# An antibody Fv against an OmpA family protein

The target is an OmpA family protein from an Actinomycetes bacterium.

Target sequence: MSSVLIKQIKRTVRFAPLSAQLDAESTQILASAAKLVPKLATQVKVRAVGYVQPSALHGNDISLSTKRAHVVVAALRDKGIEGTYSVSGRELAAQRGAEARRVDITISFTATG

Starting Fv, with heavy (HC) and light (LC) chains each numbered sequentially: VH: DVQLKQSGPGLVQPSQSLSITCTVSGFSLTDYAVHWVRQSPGKGLEWLGVIFYDGDTRYNAAFISRLTISKDNSKSQVFFKMNSLQANDTGIYYCGRAGPRFEMDYWGQGTSVTVSS VL: DIQMTQTTSSLSASLGDRVTISCRASQDVFDELNWYQQKPDGTVKLLIYYNNDLESGVPSRFSGSGSGTDYSLTISNLEQEDIATYFCQQTESLPFTFGGGTKLEIK

Structure prediction before any mutation:
Amino acid sequence: MSSVLIKQIKRTVRFAPLSAQLDAESTQILASAAKLVPKLATQVKVRAVGYVQPSALHGNDISLSTKRAHVVVAALRDKGIEGTYSVSGRELAAQRGAEARRVDITISFTATG
Amino acid sequence: DVQLKQSGPGLVQPSQSLSITCTVSGFSLTDYAVHWVRQSPGKGLEWLGVIFYDGDTRYNAAFISRLTISKDNSKSQVFFKMNSLQANDTGIYYCGRAGPRFEMDYWGQGTSVTVSS
Amino acid sequence: DIQMTQTTSSLSASLGDRVTISCRASQDVFDELNWYQQKPDGTVKLLIYYNNDLESGVPSRFSGSGSGTDYSLTISNLEQEDIATYFCQQTESLPFTFGGGTKLEIK
Repeated sequence: MSSVLIKQIKRTVRFAPLSAQLDAESTQILASAAKLVPKLATQVKVRAVGYVQPSALHGNDISLSTKRAHVVVAALRDKGIEGTYSVSGRELAAQRGAEARRVDITISFTATG
Repeated sequence: DVQLKQSGPGLVQPSQSLSITCTVSGFSLTDYAVHWVRQSPGKGLEWLGVIFYDGDTRYNAAFISRLTISKDNSKSQVFFKMNSLQANDTGIYYCGRAGPRFEMDYWGQGTSVTVSS
Repeated sequence: DIQMTQTTSSLSASLGDRVTISCRASQDVFDELNWYQQKPDGTVKLLIYYNNDLESGVPSRFSGSGSGTDYSLTISNLEQEDIATYFCQQTESLPFTFGGGTKLEIK
């Protein structure tokens, strides 16, 4: 059996309060991550998990966390990353502040050595 | 330095309540969630619940009827109370700080609890 | 609830050996998998989070690998201080469940 290498690229992008808009830093992070995926990579899977700082006044915290993940996925698609995408939003974050306003991205793919 | 120091009784009679205080330093309870887990001979490590920086809580469904987690942010203290203890609740109870992925990045020293007649 | 299984409950190895401890989830946990070390005195510390990210201050002889439902902790060049019980934990969904533990002894 030839060896099969599963490669992973892990990144985090962060958002301003109550926003799902990607800033220039986040856009650069996604562009840099996309360049690391070989064009001939197979079984490409992208997982994006969004987070939100809970707020009683906003009512739809899961919607914002999911929207953040969708915006990230759309940006990765625009950079030509073809594969299976999964998006989820968490209702809760373990830490206040910037860690509560993020999307965590894992891009995994198969390469043969 | 991040520390979590636990206090509470070591010997509890059946049907009584267990109370443990986790006093934290090196971080603010208004910024971090705190987990509670236990370790027992029969069931190993079990996640019991978490209190979030805003005071919201989540509990393991198996314990929700008898477990209350609360805190006092100004005293840097998290409180664990479990009612109606029985022999199979014997074990070591830990508090721990939640990292960004809910990993317990710092653990308290543990509170050994024995439930005996 | 996601069940976490460590089929090897105890393991003996020699100083300098390479040891792999396995952990299987009942469903995909998407790399939300942590490893903890519990010393004989009950002290617990985080070794690995997010499948393969090394916690600060943890020696590089510890590494994590795996994906989907199958994960592993590898300890290379075993040292005496590595006598401990090792636990995996998933943090994909509540409740955040642990494996049963693997006790490592050094001959």

Every structure and outcome here comes from computer prediction, and none from an experiment.

## The heavy-chain loops and the target's Glu91 to Asp104 stretch

We begin with HC D31G and HC D54E, which together are expected to help. HC Asp31 forms a salt bridge with target Arg96; glycine gives that up but keeps the hydrogen bond between their backbones. HC Asp54 only grazes target Pro54, while the longer glutamate rests against it. Elsewhere, the HC Ala98 backbone gains a hydrogen bond to target Gln95, and HC Arg58 slips off target Leu92. We cannot say which replacement deserves the credit, but both carry forward as the reference, our best design so far.

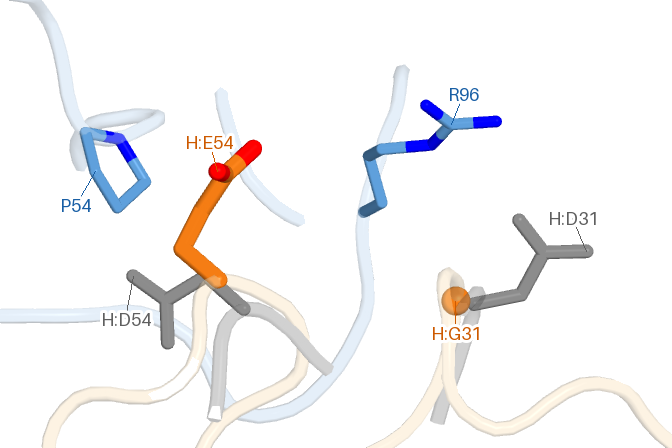
HC D31G and D54E beside target Pro54 and Arg96, with old side chains in gray, new ones in orange and target residues in blue. In every panel, a dashed line is a polar contact in that particular model; the description keeps to bonds found in a majority of the models.

Pairing HC R58V with HC R101Y is expected to hurt badly. In the reference, HC Arg58 makes a salt bridge with target Glu91, and HC Arg101 makes one with target Asp104, despite lying near the like charge of target Arg102. The mutant has no reliable binding pose. Removing positive partners for these acids is a plausible cause, though we cannot divide the blame.

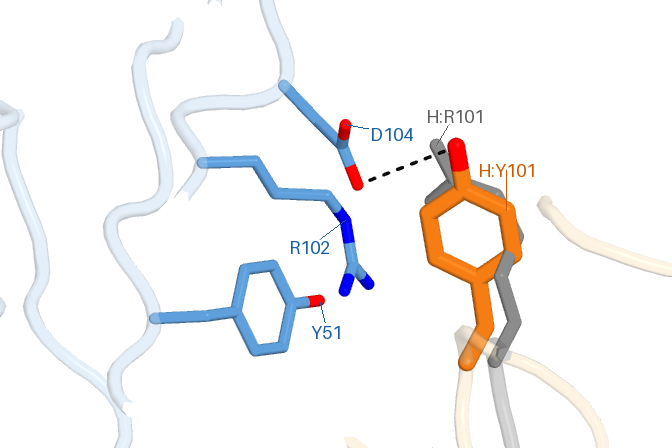
HC R101Y with target Tyr51, Arg102 and Asp104.

HC R58Y alone is also expected to hurt severely, and the Fv cannot be placed with confidence. Tyrosine has no charge to offer target Glu91, and its rigid ring may fit poorly where the flexible arginine lies.

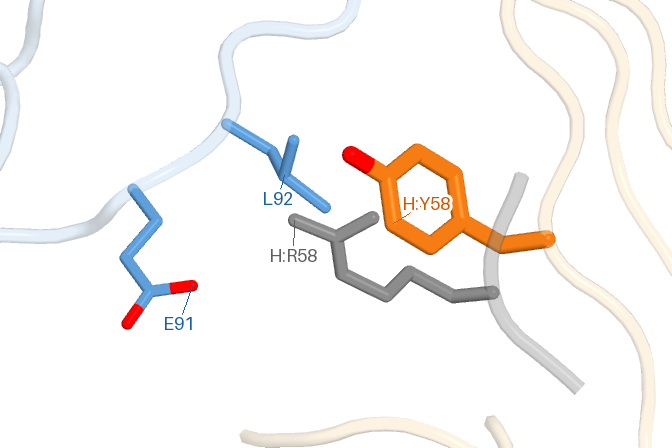
HC R58Y near target Glu91 and Leu92.

With HC Y32F, we expect little change. Either ring lies against target Gln95, which suggests that the tyrosine hydroxyl adds little. The reference keeps its tyrosine.

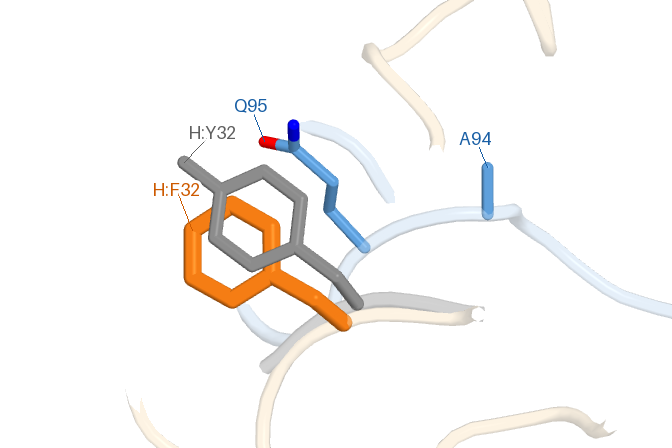
HC Y32F alongside target Ala94 and Gln95.

The next mutant, HC R58Q, is expected to hurt. Glutamine is polar but shorter and neutral, and the salt bridge to target Glu91 gives way to no lasting contact. Together with the tyrosine result, this points to a need for arginine's charge and reach.

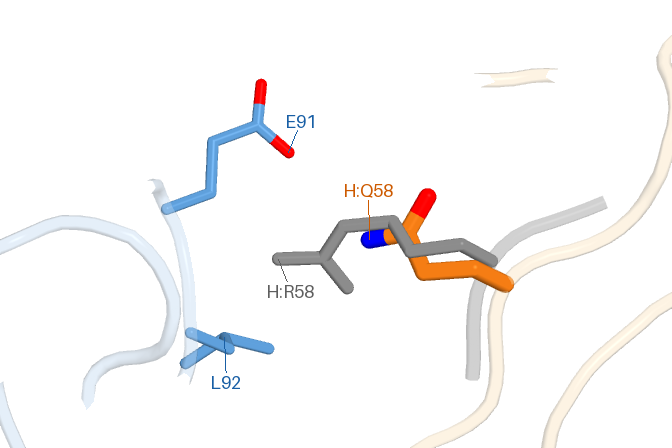
HC R58Q facing target Glu91 and Leu92.

HC G31N is expected to make no real difference, so glycine stays. Asparagine preserves the same backbone hydrogen bond to target Arg96, and a main-chain contact like this need not depend on the side chain.

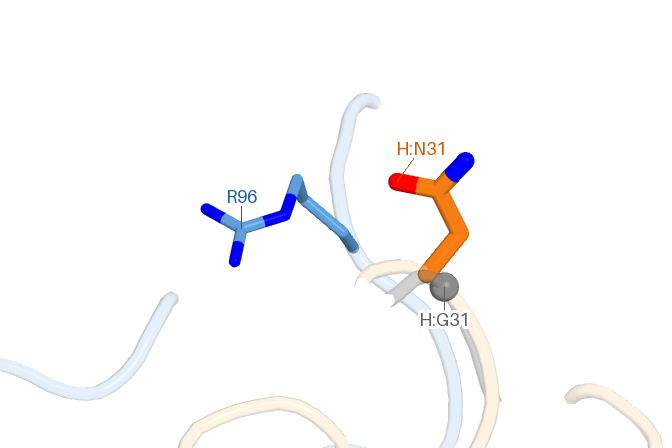
HC G31N next to target Arg96.

## CDR-L3, CDR-H3 and their neighbours

On the light chain, LC F96L is expected to hurt. Neither phenylalanine nor leucine touches the target consistently, so the contacts do not explain this. The ring might support nearby loops, but that is conjecture.

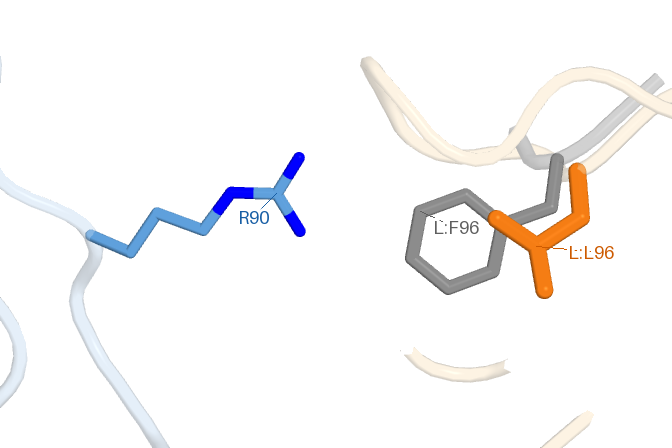
LC F96L and target Arg90.

Now take HC R58E with HC F102Y: the pair is expected to hurt a great deal, and no trustworthy pose emerges. Glutamate puts a negative charge where arginine paired with target Glu91. Tyrosine adds a polar hydroxyl to a ring that sat against target Ala93 and Ala94. Since changing position 58 is costly by itself, we cannot judge the tyrosine separately.

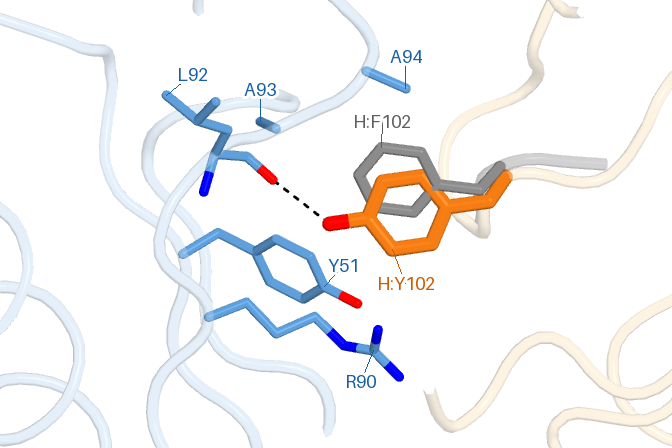
HC F102Y among target Tyr51, Arg90, Leu92, Ala93 and Ala94.

Combining LC F30M and LC E92I is expected to hurt. Methionine retains the phenylalanine's packing against target Arg47 and adds a backbone hydrogen bond to it. Isoleucine, however, trades the glutamate's salt bridges with target Arg47 and Arg90 for a backbone hydrogen bond to Arg90. Nearby, LC Asn52 gains a hydrogen bond to target Gln8, and LC Asp53 replaces LC Asp31 as the partner of target Lys10. The lost charge at 92 is the likelier culprit, though it is not tested alone.

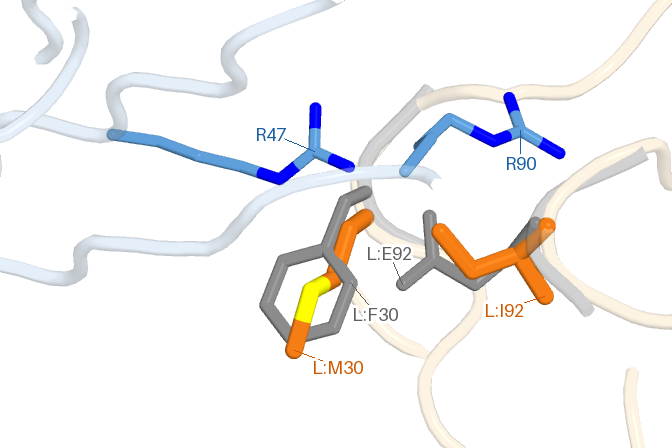
LC E92I and F30M with target Arg47 and Arg90.

A conservative replacement, HC R101K, is expected to help. Like arginine, lysine bridges to target Asp104 and sits near target Arg102, but it also hydrogen-bonds to target Tyr51. Its compact charged tip may suit this spot better than the broad guanidinium group. Around it, HC Pro100 loses its packing on target Gln95 and Glu99, LC Asn52 picks up target Gln8, and target Lys10 switches from LC Asp31 to LC Asp53. This mutant becomes the reference, with Gly31, Glu54 and Lys101 in HC.

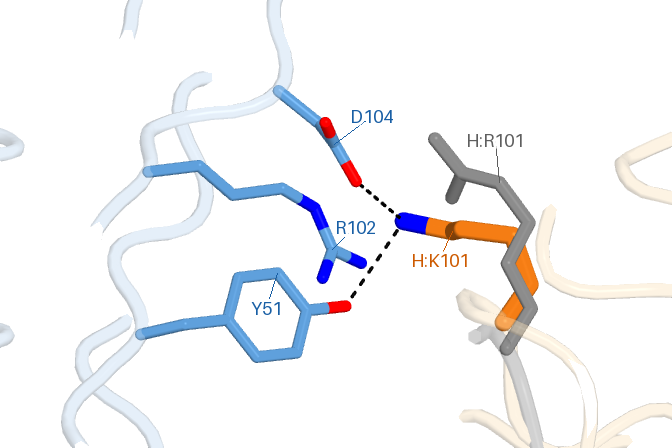
HC R101K amid target Tyr51, Arg102 and Asp104.

One residue along, HC F102I is expected to hurt sharply, leaving no dependable pose. Isoleucine is still hydrophobic, but it is smaller and branches close to the backbone. It probably cannot reproduce the flat face that phenylalanine presents to target Ala93 and Ala94.

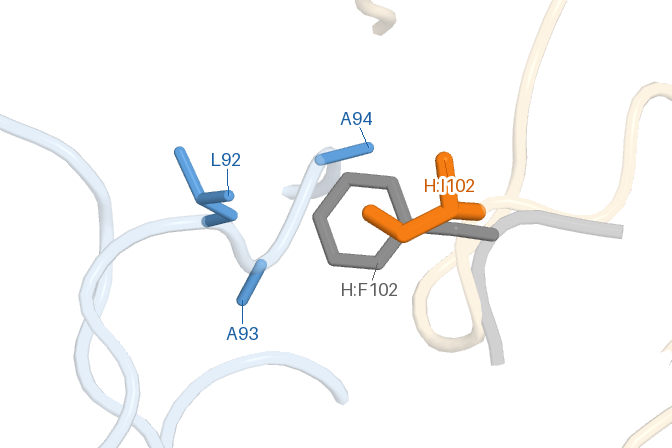
HC F102I against target Leu92, Ala93 and Ala94.

## The CDR2 tyrosines

We expect LC Y50S to hurt. The tyrosine lies along target Lys10, makes a backbone hydrogen bond with it, and hydrogen-bonds to target Thr106. Serine keeps only the backbone bond, apparently being too short for the rest. HC Lys101 also loses target Tyr51, and LC Glu32 loses its salt bridge with target Arg90. HC Pro100 regains its packing on target Gln95 and Glu99, which does not make up the difference.

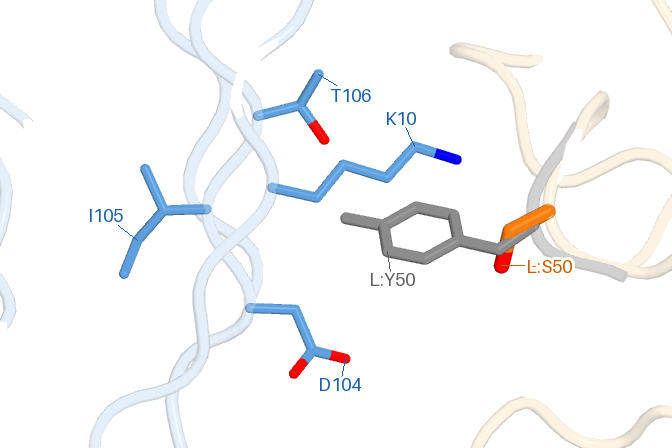
LC Y50S with target Lys10, Asp104, Ile105 and Thr106.

For HC Y53N, the expectation is that it hurts greatly. This tyrosine spans neighbouring target loops, touching Gln53 and Pro54 on one and Ala94, Gln95 and Arg96 on the other. With asparagine there is no credible pose, presumably because a small amide cannot cover that surface.

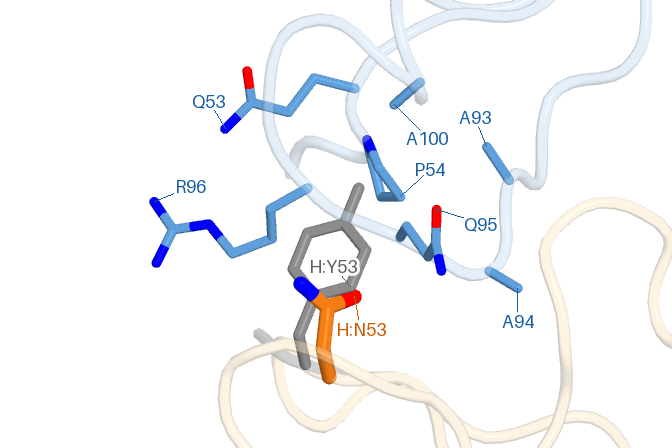
HC Y53N surrounded by target Gln53, Pro54, Ala93, Ala94, Gln95, Arg96 and Ala100.

## The CDR1 and CDR3 loops of both chains

The mutant carrying HC Y32L and LC E92I is expected to hurt. Leucine still leans on target Gln95, and HC Phe102 gains contact with target Arg90. Isoleucine keeps the backbone hydrogen bond to Arg90 but again forfeits the salt bridges to target Arg47 and Arg90. Both mutants containing E92I fall behind, which strengthens the case for an acid here without clearing the leucine.

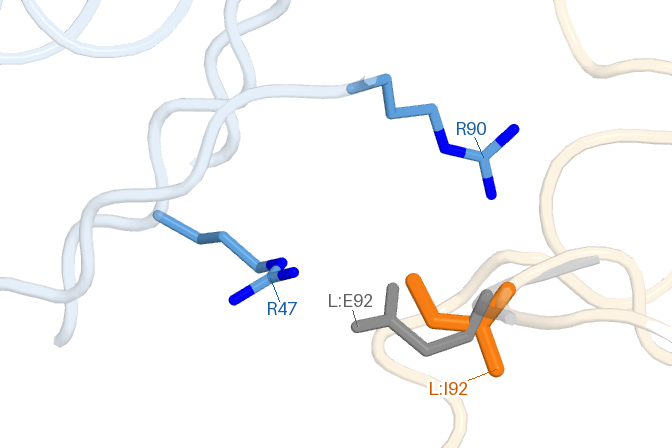
LC E92I opposite target Arg47 and Arg90.

Together, HC P100L and LC D31N are expected to have little effect. Leucine keeps proline's backbone hydrogen bond to target Arg102 and adds packing against target Gln95, Glu99 and Arg102. Asparagine hydrogen-bonds to target Gln8 just as aspartate does. Extra contact therefore need not improve a design, although opposing effects could be cancelling. Neither replacement is kept.

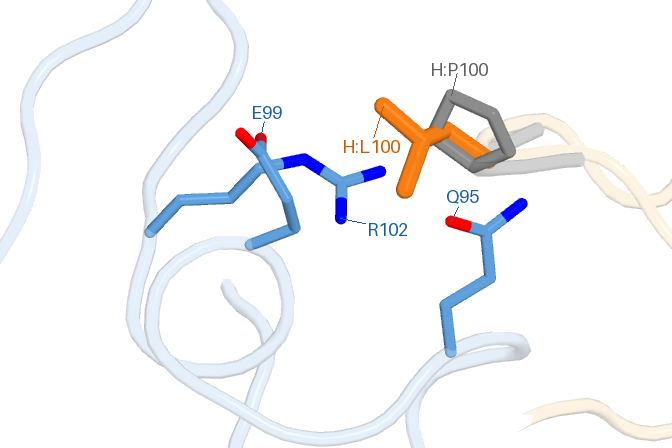
HC P100L near target Gln95, Glu99 and Arg102.

HC G31D with HC A33D is expected to hurt heavily, and the complex has no convincing pose. In the reference, HC Gly31 bonds to the backbone of target Arg96, while HC Ala33 bonds to the backbone of target Ala94 and nestles against that residue. The starting design accommodates Asp31, so suspicion falls on Asp33, which would force a larger, charged group into a snug nonpolar contact. That remains an inference, since both change at once.

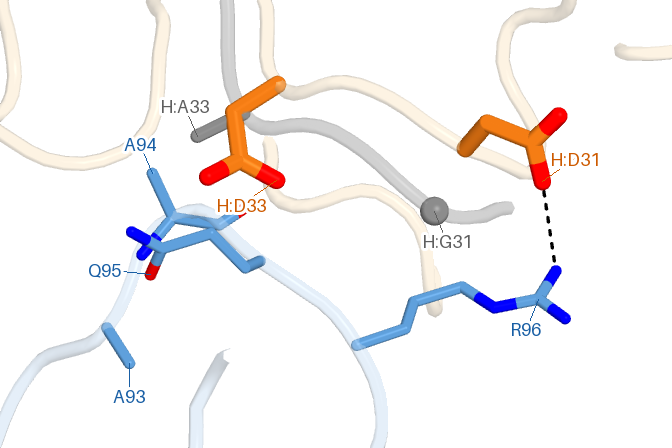
HC G31D and A33D along target Ala93, Ala94, Gln95 and Arg96.

## The whole interface

The best design overall carries HC D31G, D54E and R101K, with the light chain unchanged. It is predicted to be far better than the starting Fv, and its modelled interface is moderately confident.

Its sequence is: VH: DVQLKQSGPGLVQPSQSLSITCTVSGFSLTGYAVHWVRQSPGKGLEWLGVIFYEGDTRYNAAFISRLTISKDNSKSQVFFKMNSLQANDTGIYYCGRAGPKFEMDYWGQGTSVTVSS VL: DIQMTQTTSSLSASLGDRVTISCRASQDVFDELNWYQQKPDGTVKLLIYYNNDLESGVPSRFSGSGSGTDYSLTISNLEQEDIATYFCQQTESLPFTFGGGTKLEIK

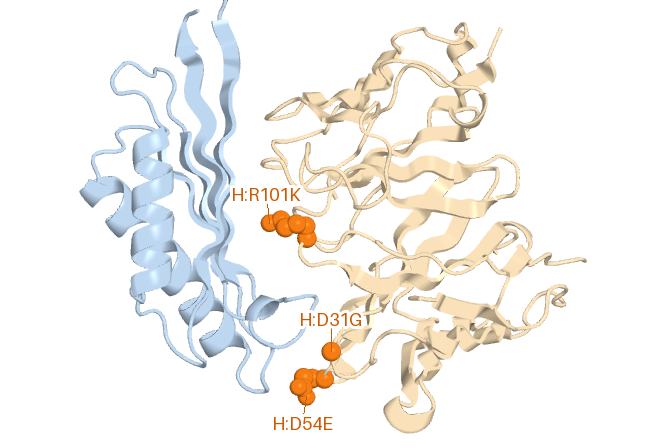
The final complex, with the target in pale blue, the binder in pale orange and side chains that differ from the start as orange spheres.

So what does this target want? Along its Leu92 to Arg96 loop, the predictions favor aromatic cover and close backbone pairing. Keep HC Tyr53 and Phe102, where smaller side chains are very costly; HC Phe52 also packs here but is never varied. HC 32 accepts tyrosine or phenylalanine, HC 31 accepts glycine or asparagine, and HC 33 is probably best left small and uncharged. HC Glu54 arrives with an improvement, but its own contribution is unresolved.

The predictions also favor matched charges: arginine at HC 58 for target Glu91, lysine over arginine at HC 101 for target Asp104 and Tyr51, and probably glutamate at LC 92 for target Arg47 and Arg90. On the light chain, they further favor Tyr50 reaching target Lys10 and Thr106, and Phe96 despite its lack of steady contact.

What they argue against is shrinking the key aromatic side chains, removing or reversing those paired charges, and crowding the backbone contact at target Ala94 with an acid.